Interviewer: The target is a DUF3224 domain-containing protein from Shewanella, possibly just one domain of it: MSDNNIYKGRFQITSWDENTYATMPGGSKQTHAKITQQYDGAVTGDANVNYLMTYLSDDHALFVGFEVINITIGQLNGTLTLQHNGEYQNHIASSNFTVVVDSGTGDFKGSTGQGCFKTADNGQANYALSLSIATT

The starting binder is a nanobody: QVQLQESGGGLVQPGGSLRLSCAASGSEVSRYMFGWYRQPPGKQREWVATINRNDRTYYADSVKGRFAISRDNAKNTVYLQMNDLKPEDTAVYYCNAFYRRRFSWGQGTQVTVSS

Co-folded model of the target and the binder:
Amino acid sequence: MSDNNIYKGRFQITSWDENTYATMPGGSKQTHAKITQQYDGAVTGDANVNYLMTYLSDDHALFVGFEVINITIGQLNGTLTLQHNGEYQNHIASSNFTVVVDSGTGDFKGSTGQGCFKTADNGQANYALSLSIATT
Amino acid sequence: QVQLQESGGGLVQPGGSLRLSCAASGSEVSRYMFGWYRQPPGKQREWVATINRNDRTYYADSVKGRFAISRDNAKNTVYLQMNDLKPEDTAVYYCNAFYRRRFSWGQGTQVTVSS
């Protein structure tokens, strides 16, 4: 049970399509962000992300949502769903996420884990993923 | 803070080429990541291509090898070269700029691929 591997690296946001669905008195807003991103390095893959964002100001938002990543690690291939809980403040976005139980497919069936990310520069973020891969 | 104006759309036969342009103006243009999206008739808007601040490029699978995104920082202009056009490429094409949760859309330019 204690044999999680920790994978660190970067991802690049490749698209960001965000639409406001509610505005509040005083100028706050709620949005839905559709995002794609690519992972390079020891973890590779493409992900589709959907966040619900609530903006308290132009520089402060909280977000929740799901990421589905088509993920490759070494010879292992499949998908995972990550559940995010995050914050954007002072030009920095960060999230804590968990692997959704029973969401893994292919070589990642039965996998569990958690992780985090924090934005770097130029649409990139640094992540850490602690993952127990049940098929290995 | 960034304003975008697309141009270069039109009617073209299958197999033809078009180059779209997106002129950007405003503050901090050089810090933005730029992209092209398209909205086919009756469908949701979809991502096409992105160029980041360091000129790395990214493409949707449906356009890889046929489309090329580029930018000219001296002119604050982003281009989409579209080759080997197919009827399924028919859409309104939108330029997008993104930086720190700030984003702008252009007005769109129509591309129609038809015999």

Where do they meet?

Designer: Mainly along the target's strand from Q12 to E18, and around its Y88, H91, D121 and N122. The binder's framework and CDR2 line the strand, while CDR3 reaches the target's W16. Numbering runs sequentially along each chain, without an antibody scheme. All structures and outcomes here come from computation, not from experiment.

Interviewer: What does R102L do in CDR3?

Designer: Predicted binding is about the same. The arginine only grazes the target's D59, and leucine finds no lasting partner, so there seems little to lose. The binder's R101 gains a salt bridge to the target's E18, but the starting design remains the current lead.

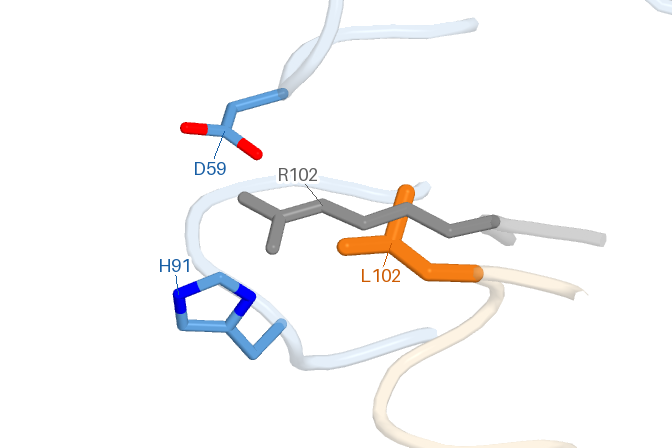
R102L near target D59 and H91, with the old side chain gray, the new one orange and target residues blue. The close-ups each come from a single predicted structure, whose polar contacts are dashed; only those that persist from model to model count as bonds in the text.

Interviewer: And its neighbor, with F103H?

Designer: That is predicted to impair binding. Phenylalanine rests against the target's E18, whereas the more polar histidine leans on W16 instead. Losing the E18 contact may be the cost, and F103 stays.

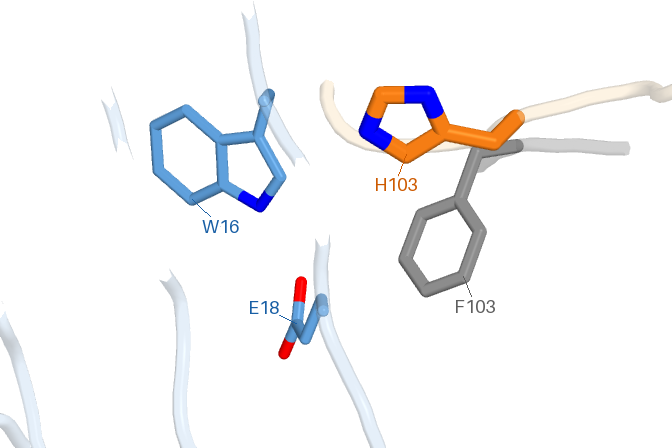
F103H with target W16 and E18.

Interviewer: What about R53F with R56S, in CDR2?

Designer: The pair leaves predicted binding essentially unchanged and is not kept. R53 makes a salt bridge to the target's D121 and a backbone hydrogen bond to N122; phenylalanine simply lies against N122. Serine drops R56's faint touch on the target's D40. The salt bridge therefore looks dispensable, unless something compensates.

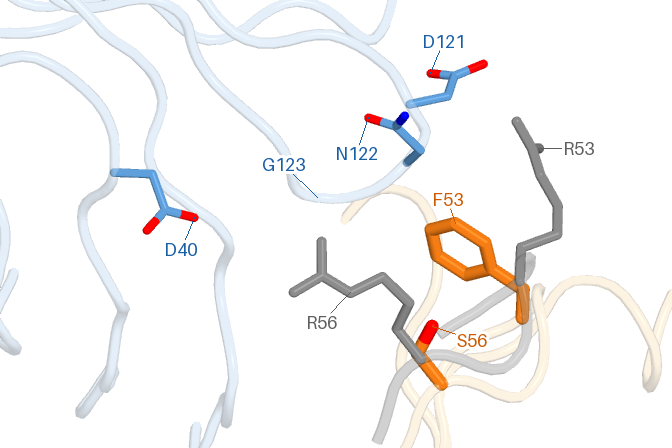
R53F and R56S with target D40, D121, N122 and G123.

Interviewer: How does N52D fare in the same loop?

Designer: Predicted binding is weaker, so N52 stays. Asparagine hydrogen-bonds to the target's Q12 and touches N122, while aspartate keeps only a nonbonded contact with Q12. The shapes are similar, which suggests that a neutral amide suits this spot better than a negative charge.

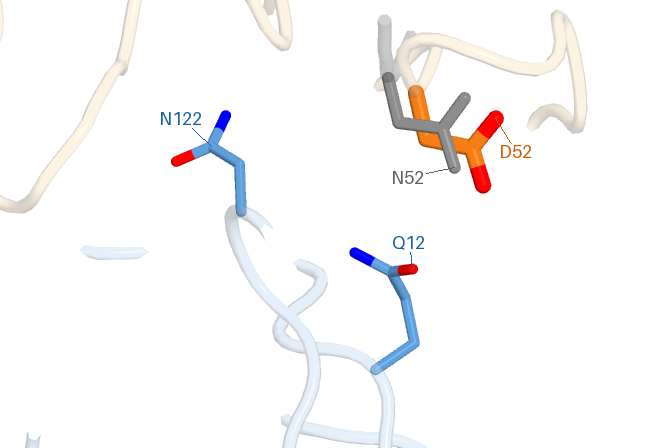
N52D with target Q12 and N122.

Interviewer: The next trial combines R100Y and R101W in CDR3. What happens?

Designer: Together they are predicted to boost binding, and this becomes the current lead. R100 touches the target's H91 and bonds to Y88 through its backbone. Tyrosine instead lies against I13, T119 and G123, hydrogen-bonding to the target backbone at A120, D121, G123 and Q124.

At binder position 101, arginine contacts the target's W16 and Y88. Tryptophan keeps both and adds M53, Y55, F63 and A93, with a backbone hydrogen bond to Y55. A broad ring plausibly suits this hydrophobic patch better than a charged chain, though the two replacements share the credit.

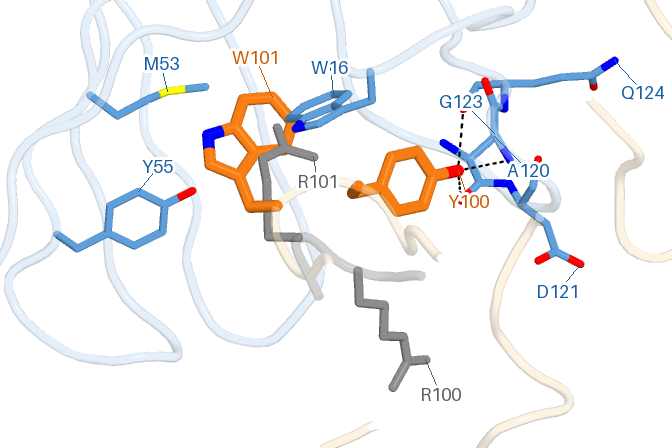
R100Y and R101W with target W16, M53, Y55, A120, D121, G123 and Q124.

Interviewer: What does F103H do on this background?

Designer: This time predicted binding holds level, and the current lead stands. Histidine keeps phenylalanine's contact with the target's E18 and adds a hydrogen bond to it. The altered neighbors in CDR3 may explain why the same replacement behaves differently.

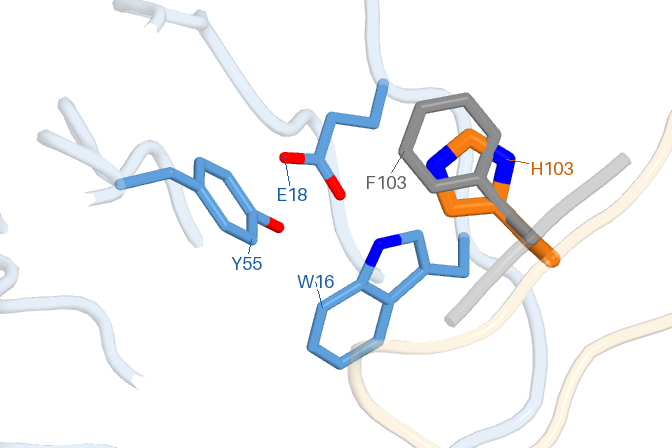
F103H with target W16, E18 and Y55.

Interviewer: Back in CDR2, what about R53T with R56K?

Designer: Predicted binding is stronger, and both are carried forward. Threonine gives up arginine's bonds to the target's D121 and N122 and merely brushes them, while lysine just reaches D40. Those contacts hardly explain a gain. Elsewhere, the binder's R31 gains a backbone hydrogen bond to N122, M33 meets I13, and N52 regains a bond to Q12 lost with the CDR3 replacements. The loops may be settling better, but neither replacement can be singled out.

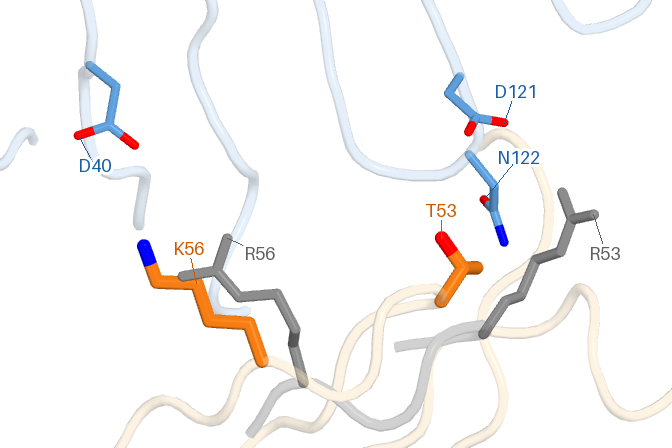
R53T and R56K with target D40, D121 and N122.

Interviewer: What comes of Y99F with Y100E in CDR3?

Designer: They are predicted to diminish binding sharply, and are dropped. In the current lead, Y100 lies against the target's H91, T119, D121 and N122, hydrogen-bonding to the last two. Glutamate retains only H91 and a backbone bond to Y88, and its charge may be unwelcome near D121. Phenylalanine also loses Y99's contact with H91, so either replacement could contribute.

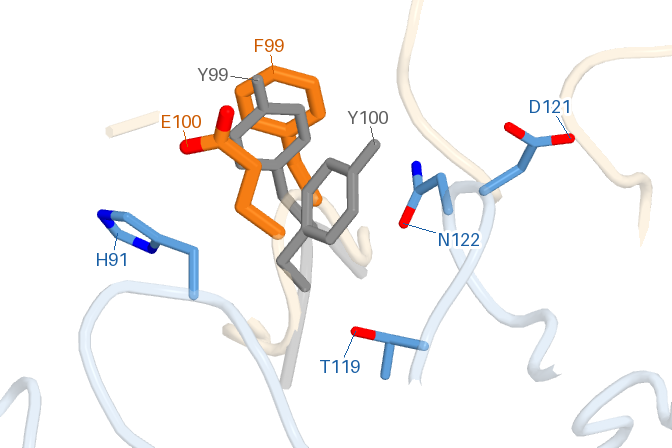
Y99F and Y100E with target H91, T119, D121 and N122.

Interviewer: And F98A with Y100R, in that same loop?

Designer: Predicted binding is much weaker, so neither is kept. Alanine loses F98's contact with the target's W16 and its backbone bond to N122. Arginine holds on to H91 and a backbone bond to N122, but not T119 or D121. Both charged substitutes for Y100 cover less surface, which suggests its ring matters, although each comes with another replacement.

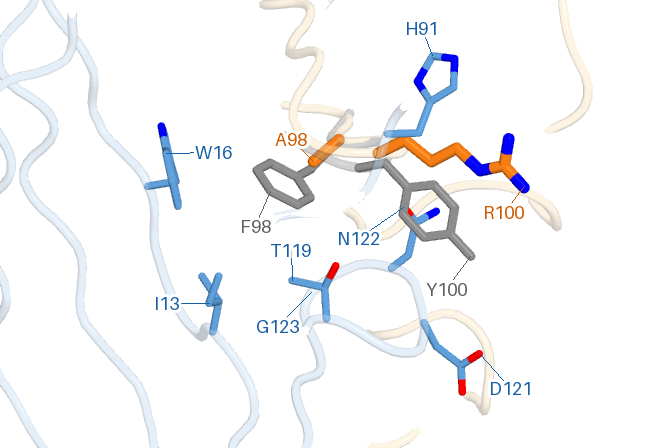
F98A and Y100R with target I13, W16, H91, T119, D121, N122 and G123.

Interviewer: How does CDR2 respond to N52Y?

Designer: It is predicted to impair binding severely, and is set aside. Tyrosine touches the target's Q12 and N122 and bonds to the backbone of I13, but loses asparagine's hydrogen bond to Q12. The binder's R31 and F98 also lose their bonds to N122, and M33 leaves I13. The bulky ring probably displaces its neighbors. Neither substitute here preserves the Q12 bond.

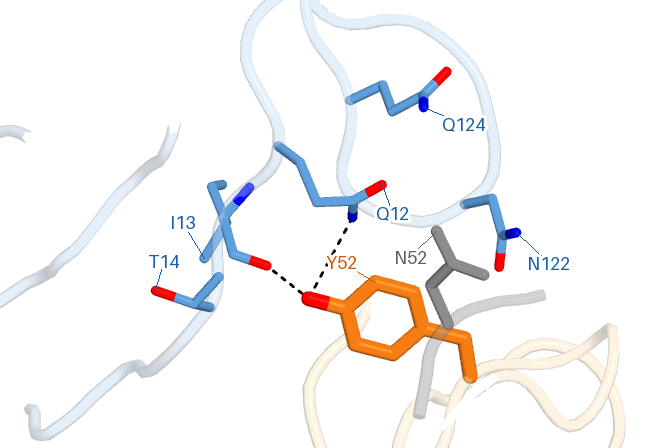
N52Y with target Q12, I13, T14, N122 and Q124.

Interviewer: What about Y58W in CDR2, together with Y99H in CDR3?

Designer: There is no real change in predicted binding, so the current lead stays. Tryptophan covers the target's Q12 and T14 as tyrosine does, and hydrogen-bonds to Q38, which tyrosine only touches. Histidine loses Y99's contact with the target's H91 and grazes D121. Both may be tolerated, or their effects may cancel.

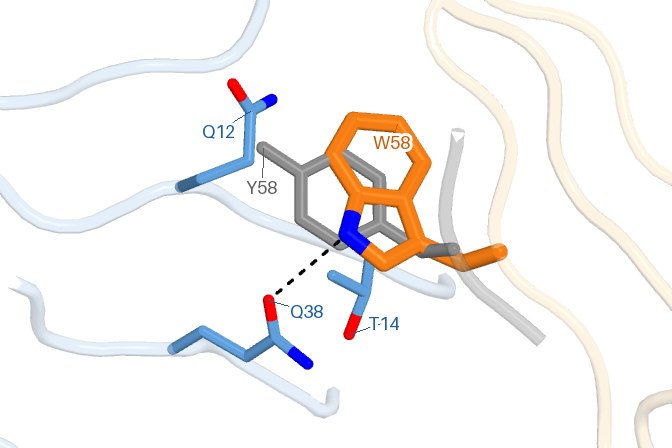
Y58W with target Q12, T14 and Q38.

Interviewer: And Y58H alone?

Designer: Predicted binding is weaker, and Y58 remains. Tyrosine spans the target's Q12, T14 and Q38, but histidine reaches only T14. Taken with the tryptophan trial, this suggests the position needs a large ring.

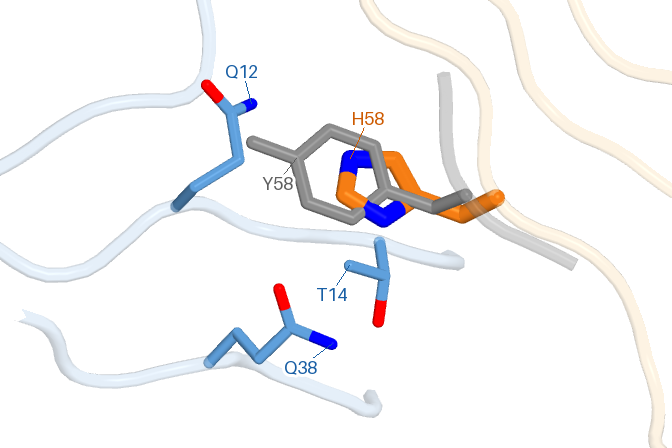
Y58H with target Q12, T14 and Q38.

Interviewer: Moving to CDR1, what does M33T do?

Designer: It is predicted to diminish binding greatly, so methionine stays. Its long, flexible side chain nestles against the target's I13 and G123. The short, branched threonine loses both and bonds to the backbone of N122, while the binder's F98 and Y100 each lose a hydrogen bond to that residue. Methionine may both fill space and support CDR3.

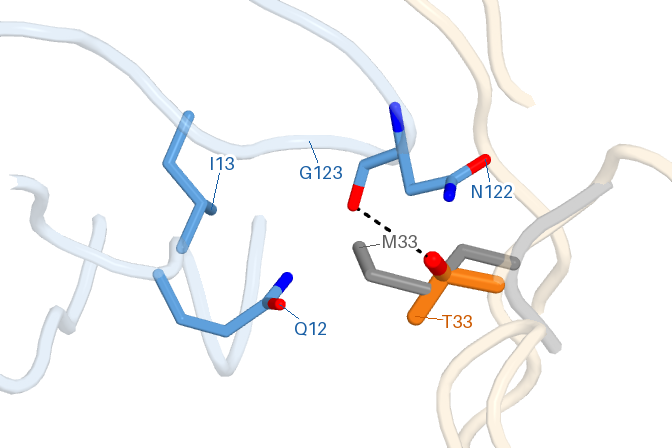
M33T with target Q12, I13, N122 and G123.

Interviewer: And R31K, also in CDR1?

Designer: That is predicted to improve binding, and it joins the current lead. Both residues are positively charged, and both bond to the target's N122 through their backbone. The contacts do not explain the gain.

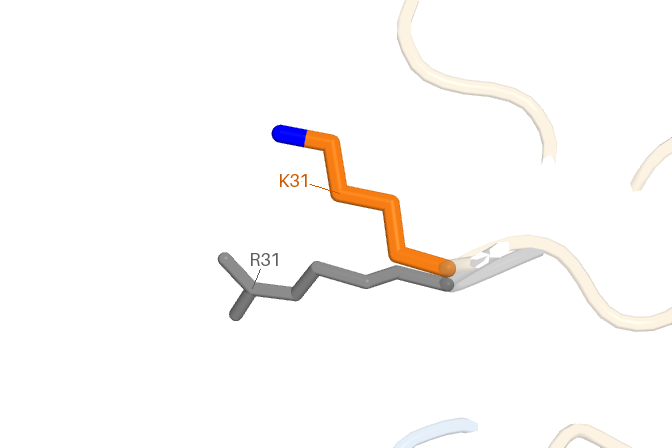
R31K, with no target residue close enough to be drawn.

Interviewer: What happens with F98Q in CDR3?

Designer: Predicted binding stays much as it is, and the replacement is not adopted. Glutamine keeps the backbone bond to the target's N122 but loses phenylalanine's contact with W16, and the binder's Y100 sheds some hydrogen bonds. So the ring at 98 appears optional, and Y100 may not need every bond it makes.

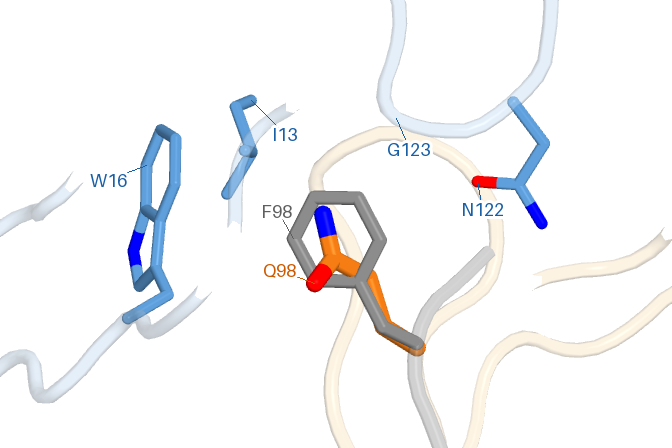
F98Q with target I13, W16, N122 and G123.

Interviewer: And F103L, further along that loop?

Designer: Predicted binding is weaker, so F103 is retained. Leucine touches the target's W16 and E18, just as phenylalanine now does, but the binder's Y99 loses H91 and Y100 loses a contact with D121. A flat ring may position the loop better, though histidine's mixed results show that a ring alone is not always enough.

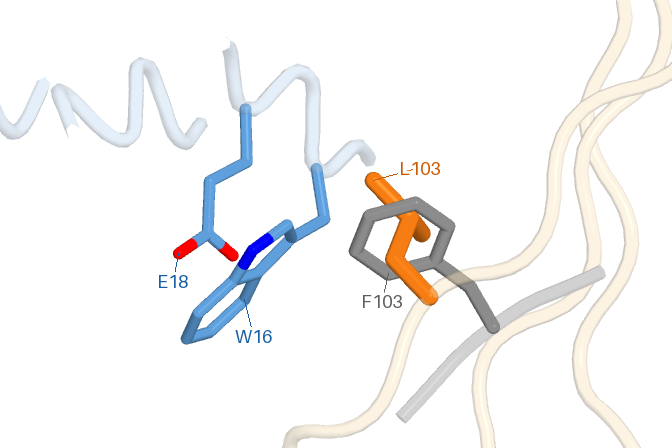
F103L with target W16 and E18.

Interviewer: Which design is best overall?

Designer: The one carrying R31K, R53T, R56K, R100Y and R101W. Its predicted binding is far stronger than the starting design's, and its interface is modelled with confidence: QVQLQESGGGLVQPGGSLRLSCAASGSEVSKYMFGWYRQPPGKQREWVATINTNDKTYYADSVKGRFAISRDNAKNTVYLQMNDLKPEDTAVYYCNAFYYWRFSWGQGTQVTVSS

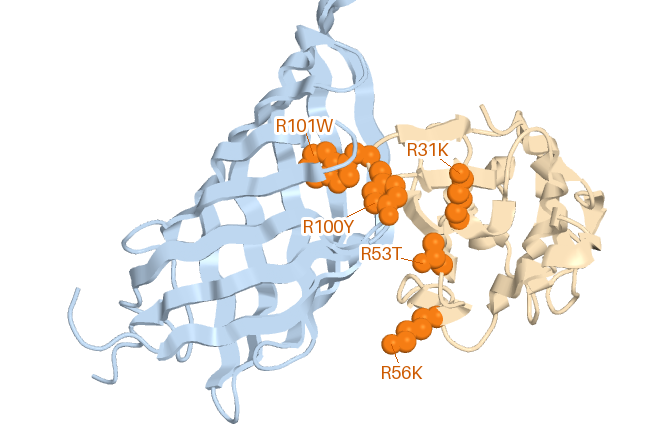
The whole final complex, target pale blue and binder pale orange, with side chains that differ from the start as orange spheres.

Interviewer: So what does this target want from a binder?

Designer: The predictions favor two large aromatics in CDR3: W101 against the target's hydrophobic patch of W16, Y51, M53, F63, Y88 and A93, and Y100 against its loop around D121 and N122. They also favor a neutral amide at binder position 52 for the target's Q12, a long nonpolar chain at 33 for I13, a large ring at 58, and phenylalanine at 103. Lysine is preferred at 31, as is the T53 and K56 pair, for less obvious reasons. The framework's Y37, R45 and W47, with T50 in CDR2, hold the target's strand from T14 to D17, though no trial varies them.

Binder positions 98 and 102 look more forgiving, and a salt bridge from 53 seems unnecessary. The predictions argue against bulk or negative charge at 52, smaller side chains at 33, 58 or 103, and probably charged residues at 100.